A minibinder for a phage terminase small subunit

The target is the small subunit of a phage terminase from Tissierellales, and the sequence shown may be one domain of it.

Target sequence: MDEIDMQGQLQAAREKRYKSRKRKRNVIKKGLLSQLDELGISGKHFEDLVEDYMSLWDTKNELIFDIEDKGVSVFYQNGANQWGYKKNDSVAELNRVNAQMLKIIASLHLQPEAKEDDGDFTL

Starting binder, 82 residues: MREFFKRLLELLKEAREKADDKKKEILDQMISNVEAAIRYGDLLFSSEEAARIYLRIKAKSALQIAPDPDIRKDIEILLEEV

Structure prediction before any mutation:
């Protein structure tokens, strides 16, 4: 199997995930804005924070799939005789993005939406 | 998926109890991240697939630092089931 076929399969998977994510993104964004309206919170600043959250949500989910594609360790070479595996930098970035999302959730007093679930985490 | 996150959370807490101070700090961060995943779910993930991959990321990270072979075995079993 060629690298070209692998790249084509990766691109198709990214496009499928993007389309599915776009629908979910819109649902989540509307839900967050609805919660703010119920709390009497309005204004451009708060709408911008929700958009910032959704941008971080996009980035987090892209990082998740990027790490799956590349693994948690990546090959590196540092000079001719220095090489090995190191932690994928996207893992550290994932942690930072997640922390920023949680800060926005806390500052806006957003509630977890309880989906009608059966004890599983359904999306 | 919530049950898998809860299983990992318990294993992280067990690993934390046996870890040195440096590893405890890392495990505390992992514990906090897994607790947030359980609490916020859909607000954090685009799909069940994204949540499953995230769980695998955390489990593999925990596997690298868990000090006890029984805990490592339990994490490996979890990874095979997810």
């Amino acid at each position: 199997m060629d690298e070209i076929d692998m790249q084509g399969q990766l691109q198709a998977a990214r496009e499928k995930r993007y389309k599915s994510r776009k629908r979910k993104r819109n649902v989540i964004k509307k839900g967050l804005l609805s919660q703010l309206d119920e709390l009497g919170i309005s204004g451009k600043h708060f709408e911008d924070l929700v958009e910032d959250y959704m941008s971080l949500w996009d980035t987090k989910n892209e990082l998740i799939f990027d790490i799956e594609d590349k693994g948690v360790s990546v090959f590196y070479q540092n000079g001719a005789n220095q090489w090995g595996y190191k932690k994928n930098d996207s893992v550290a970035e994932l942690n930072r993005v997640n922390a920023q999302m949680l800060k926005i959730i806390a500052s806006l007093h957003l509630q977890p939406e309880a989906k009608e679930d059966d004890g599983d985490f359904t999306l | 998926m919530r049950e898998f996150f809860k299983r990992l959370l318990e294993l992280l807490k067990e690993a934390r109890e046996k870890a040195d101070d440096k590893k405890k700090e890392i495990l505390d961060q992992m514990i906090s991240n897994v607790e947030a995943a359980i609490r916020y779910g859909d607000l954090l993930f685009s799909s069940e697939e994204a949540a499953r991959i995230y769980l695998r990321i955390k489990a593999k990270s925990a596997l690298q630092i868990a000090p006890d072979p029984d805990i490592r075995k339990d994490i490996e079993i979890l990874l095979e089931e997810v």

The structures and every verdict on binding here were computed; none was measured in an experiment.

The first variant carried Y40V + F45V. Binder Y40, in helix 2, packed on target L102, I105 and P112. Binder F45, in the loop after that helix, packed on target K60, I64 and F121. After Y40V + F45V, the binder was predicted to bind much more loosely, and the starting design remained the running best. The model no longer placed the two chains reliably, so the new contacts can't be read. Valine is smaller than either aromatic residue and has no ring, so lost packing is a likely reason, though the pair doesn't show which position mattered more.

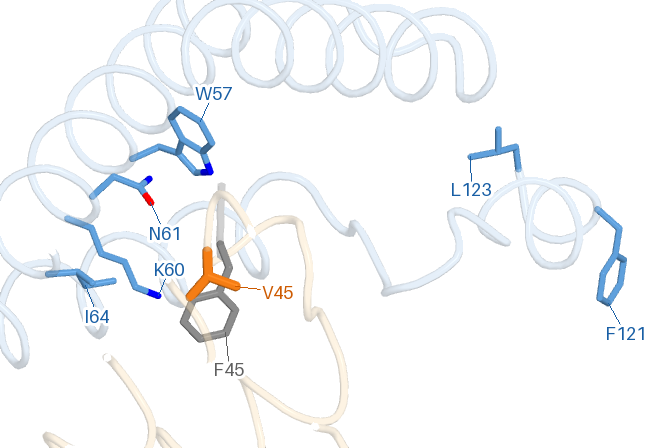
Close-up of F45V, with the old side chain in gray, the new one in orange and target residues, including K60, I64 and F121, in blue. Each close-up shows one of several predicted models, with close polar atoms joined by dashes; only those that persist from model to model count as bonds in the text.

The next variant combined A36T + R39F, both in helix 2. A36 packed on target L102, while R39 only grazed P112. Relative to the running best, predicted binding persisted about unchanged, and the variant was not carried forward. T36 still packed on L102, and F39 now lay against P112, as did binder L43. Elsewhere, D42 lost its contacts with target K115, and A51 lost F121. The new nonpolar contact may simply have been offset by those losses.

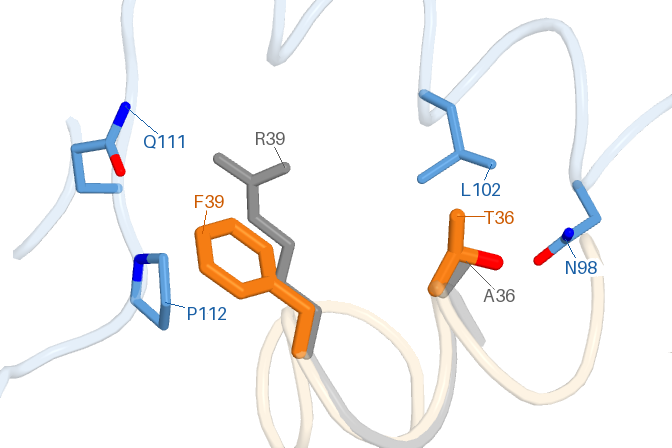
Close-up of R39F and A36T near target L102, Q111 and P112.

Then came S47V + I57Q. S47, in the loop, made slight contact with target F65 and L123; I57, in helix 3, packed on I67 and V72. The pair seemed to hurt binding badly, by prediction, and the running best stayed as it was. No trustworthy arrangement of the complex emerged to show the new contacts. A plausible factor is that glutamine put a polar group where isoleucine had met nonpolar side chains, but S47V changed at the same time.

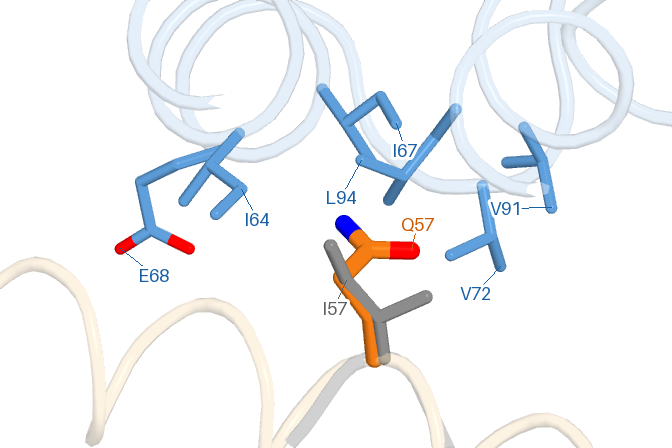
Close-up of I57Q, laid onto the earlier design's pose, with target I67, V72 and V91 among the residues drawn.

Position 57 came up again in S46G + I57V. S46, in the loop, packed on target R21, W57 and N61, and hydrogen-bonded to N61 through both its backbone and its side chain. I57 still packed on I67 and V72. Placed in the running best, the pair was predicted to shift binding unfavorably, and it was dropped. G46 kept only the backbone hydrogen bond to N61, and V57 made just light contact with I67, V72 and V91. D42 also lost K115. Both new side chains are smaller, which probably cost contact, but their shares can't be separated.

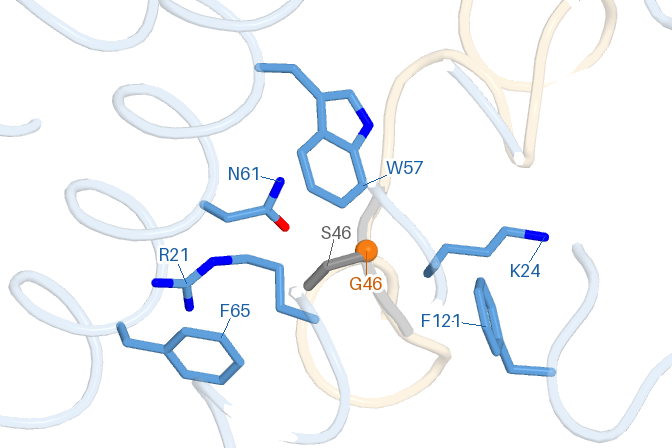
Close-up of S46G near target R21, W57 and N61.

L44T + A50F followed. L44, in helix 2, gave a backbone hydrogen bond to target K60, and A50, in helix 3, packed on I64 and F65. After this pair, the binder was expected to bind far more loosely, so the running best did not change. The predicted complex was too uncertain to give contacts. Phenylalanine is much bulkier than alanine and may not have fitted beside I64 and F65; threonine's part is unknown.

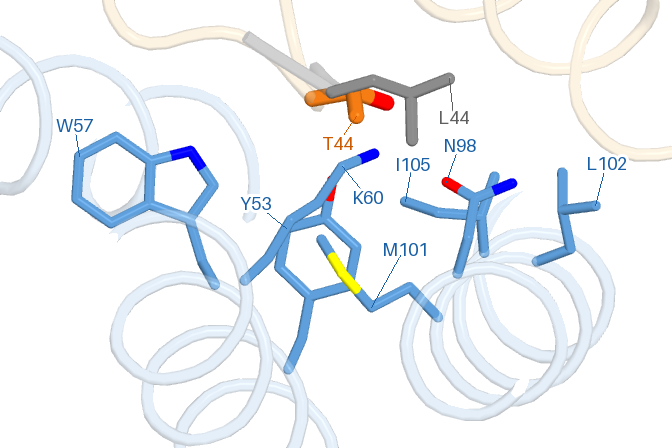
Close-up of L44T, with target K60, M101 and L102 among the residues drawn.

Position 44 changed again in L44M + E48I. L44 offered the same backbone hydrogen bond to K60, and E48, in helix 3, touched target L123 only lightly. Relative to the running best, predicted binding improved, and this variant became the new running best. M44 kept the hydrogen bond and also packed on L102, while I48 lightly touched T122 and L123. Binder N33 gained a hydrogen bond to N98; D42 lost its packing on K115, and A51 lost F121. Methionine's long, nonpolar side chain probably suited L102, though E48I may have contributed.

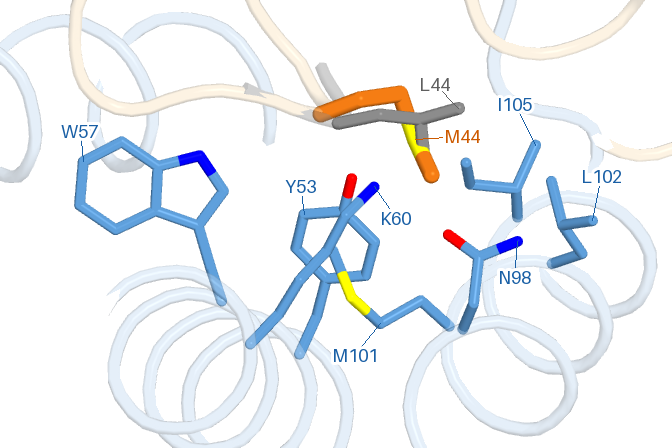
Close-up of L44M near target K60, M101 and L102.

E3Q + A50G was tried on that design. E3, in helix 1, had no lasting contact with the target, and A50 packed on I64 and F65. The pair seemed to help binding, according to the prediction, and it was kept as the running best. Q3 now brushed target D117 and D118, while G50 touched I64 and F65 only lightly. Binder R2 gained a side-chain hydrogen bond to the backbone of G119 and a backbone hydrogen bond to D120, and F5 packed on F121. D42 lost its salt bridge with K24, and F45 its backbone hydrogen bond there. Removing a negative charge near two aspartates may have eased repulsion, but A50G could also have played a part.

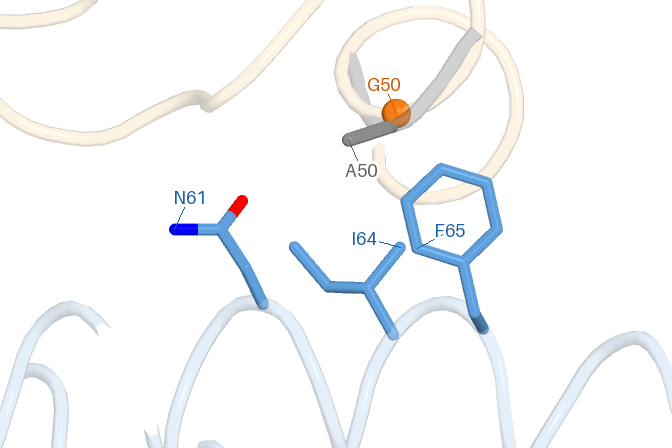
Close-up of A50G near target N61, I64 and F65.

The next substitutions were D42N + A51E. In the running best, D42, in helix 2, packed on target F121 and hydrogen-bonded to both the side chain and the backbone of T122. A51, in helix 3, packed on F121. Placed in the running best, the pair was predicted to shift binding unfavorably, and it was rejected. N42 packed on E113 instead, E51 had no lasting contact, and M1 and R2 lost contacts with F121, D120 and G119. The charged glutamate may have been a poor replacement for a small nonpolar residue beside F121.

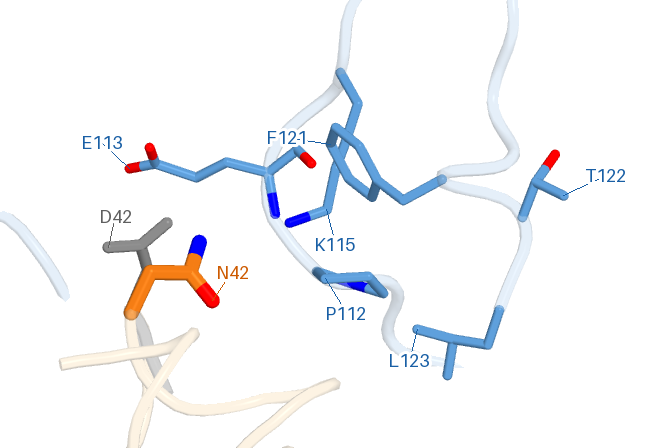
Close-up of D42N, with target E113, F121 and T122 among the residues drawn.

Q3A + M44L came next. Q3 brushed D117 and D118; M44 packed on M101 and L102, and its backbone hydrogen-bonded to W57 and N61. After this pair, the binder was predicted to bind more loosely, leaving the running best in place. A3 lost its light contacts. L44 still packed on M101 and L102, but the backbone hydrogen bonds were gone. Their loss may matter more than any change in greasiness, since leucine is nonpolar too.

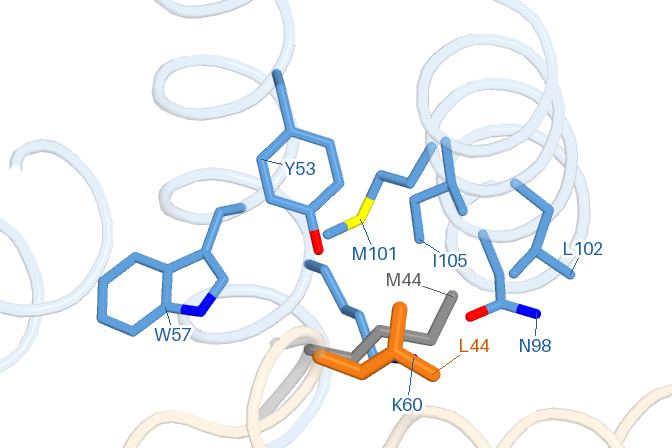
Close-up of M44L near target W57, M101 and L102.

M44 changed once more in M44D + F45N. It had the same contacts as before, and F45 now packed on I64, F121 and L123. Relative to the running best, predicted binding deteriorated sharply, and the variant was discarded. The chains had no dependable placement from which to read contacts. Both substitutions put polar groups, one of them charged, where nonpolar side chains had packed, which is the likeliest problem.

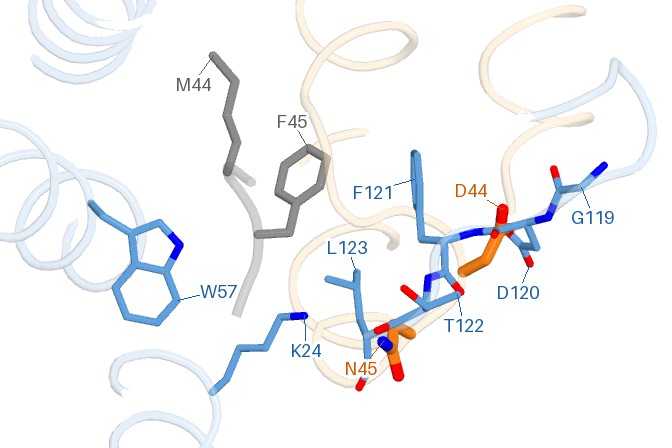
Close-up of M44D and F45N, laid onto the earlier design's pose, with target W57, F121 and L123 among the residues drawn.

I53A + S61L altered two positions in helix 3. I53 packed on target I64, F65 and E68, while S61 had no lasting contact. The pair seemed to help binding, again by prediction, and it became the running best. A53 kept only E68, but L61 packed on V72 and V91. R2 now packed on D120, L43 on P112 and I57 on I64, while M44 lost M101. The new nonpolar contact at L61 probably outweighed what the smaller A53 gave up, although the two were not tested apart.

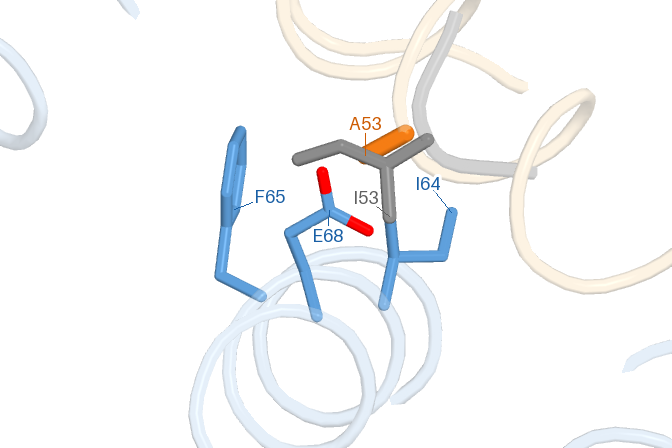
Close-up of I53A near target I64, F65 and E68.

Next was R39A + I48E. R39 grazed target Q111, P112 and E116, and I48 packed on L123. Placed in the running best, this pair was expected to shift binding unfavorably, so it was not kept. A39 formed a backbone hydrogen bond with E113, and E48 only brushed L123. Y54 gained K60, but L43 lost P112 and M44 lost its backbone hydrogen bonds to W57 and N61. Those last losses may have contributed.

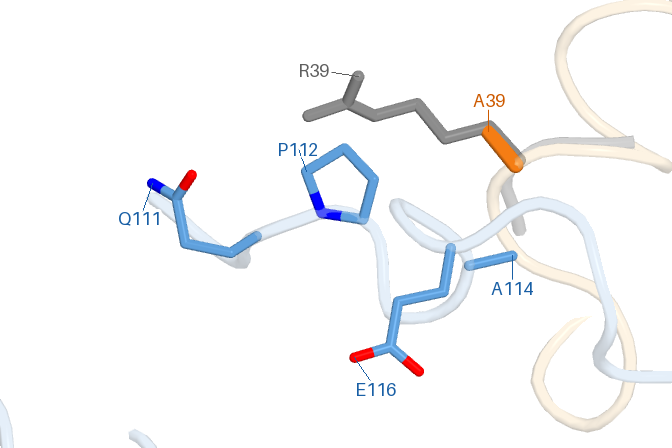
Close-up of R39A near target Q111, P112 and E116.

The following variant was D42V + M44H. D42 packed on F121 and hydrogen-bonded to T122 as before, and M44 packed on L102 with backbone hydrogen bonds to W57 and N61. After the pair, the binder was predicted to bind much more loosely, and the running best stood. V42 still packed on F121 but lost T122; H44 hydrogen-bonded to K60 but no longer packed on L102. M1 and R2 also lost hydrogen bonds to D120 and G119. Valine's side chain can't hydrogen-bond, which probably explains the loss at T122.

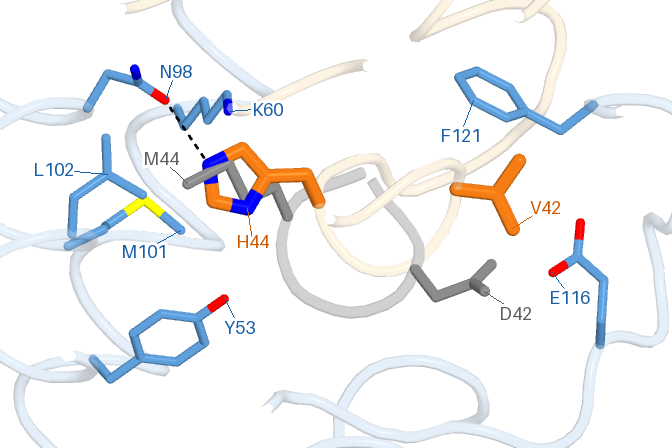
Close-up of M44H and D42V, with target K60, L102 and F121 among the residues drawn.

I48E returned, this time as M30A + I48E. M30, in helix 2, had no lasting contact with the target, and I48 packed on L123. Relative to the running best, predicted binding persisted about unchanged, and the variant was not adopted. A30 remained out of contact, and E48 again only brushed L123. M44 gained M101, Y54 gained K60 and I57 gained E68, while A51 lost F121. These gains may have made up for the weaker contact at L123.

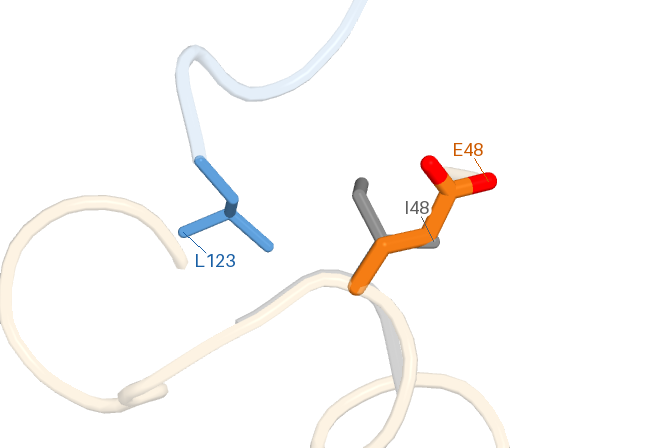
Close-up of I48E near target L123.

Then came M44A + S46D. M44 still packed on L102 and made its two backbone hydrogen bonds, and S46 still packed on R21, W57 and N61, with hydrogen bonds to N61. The pair seemed to hurt binding severely, in the model's estimate, and was left out. D46 kept its packing and added a salt bridge with R21. A44 lost L102 and kept only a backbone hydrogen bond, now to K60. The short alanine probably gave up too much packing for the new salt bridge to offset.

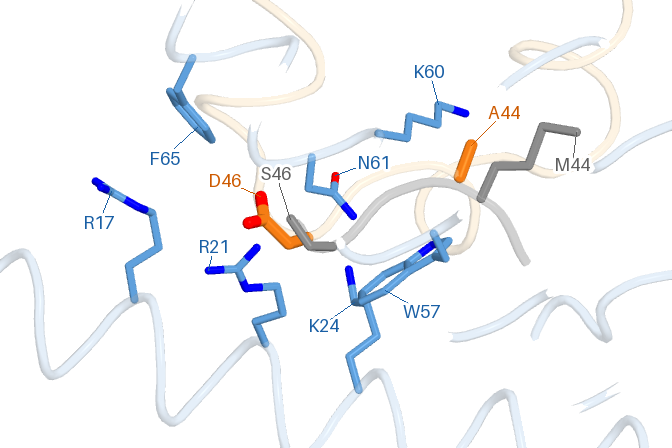
Close-up of S46D and M44A, with target R21, W57 and N61 among the residues drawn.

The last variant was R39A + D42N. R39 grazed Q111, P112 and E116; D42 packed on F121 and hydrogen-bonded to T122. Placed in the running best, the pair was predicted to leave binding about where it was, and it did not replace the running best. N42 kept its contacts with F121 and T122 and added hydrogen bonds to E113. A39 and G41 also formed backbone hydrogen bonds with E113, and R2 a salt bridge, while L43 lost P112. Asparagine is polar like aspartate, which may be why T122 was retained.

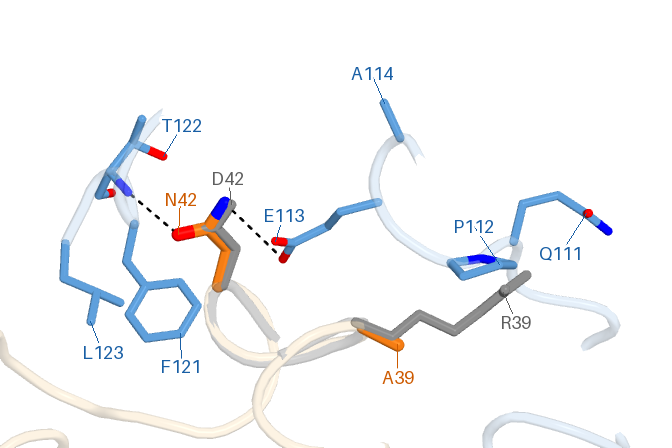
Close-up of D42N and R39A, with target E113, F121 and T122 among the residues drawn.

The overall best was therefore the variant completed by I53A + S61L, which also carried E3Q, L44M, E48I and A50G. It was predicted to bind far better than the starting design.

Final binder: MRQFFKRLLELLKEAREKADDKKKEILDQMISNVEAAIRYGDLMFSSIEGARAYLRIKAKLALQIAPDPDIRKDIEILLEEV

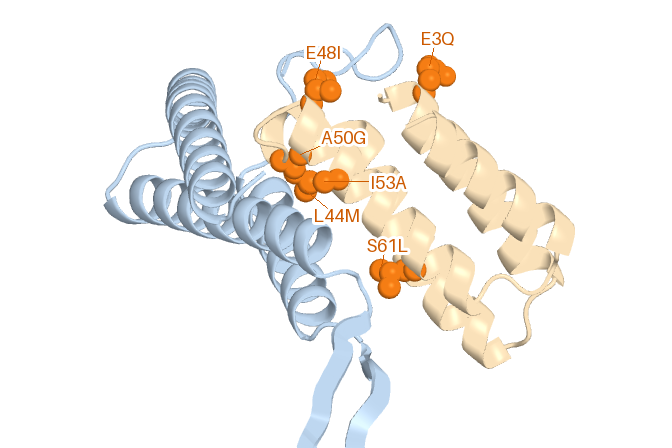
The whole final complex, with the target in pale blue, the binder in pale orange and the side chains that differ from the start as orange spheres.

For this target, the predictions favor a binder with nonpolar side chains along helix 2 and the loop after it. Y40 and M44 meet L102, and F45 meets I64, F121 and L123. At 44, methionine was favored; leucine, threonine, alanine, histidine and aspartate all appeared in weaker pairs. Small or polar replacements at 45 did poorly too, always alongside another substitution.

S46 appears worth keeping for its contacts with R21, W57 and N61, since glycine and aspartate both came in losing pairs. Position 42 seems to want a side chain that can hydrogen-bond to T122: asparagine was tolerated in one pair, while valine was in a much weaker one.

In helix 3, the predictions favor isoleucine at 57 and leucine at 61, facing I67, V72 and V91. Small residues seem to suit 50 and 51, where phenylalanine and glutamate, respectively, came in losing pairs. Position 48 is less settled, as glutamate was neutral in one pair and unfavorable in another.

At the start of the binder, M1 and F5 pack on F121, while positively charged R2 reaches E116, G119 and D120. Extra negative charge near D117 and D118 is probably best avoided. Because every variant changed two positions at once, each of these preferences deserves a test on its own.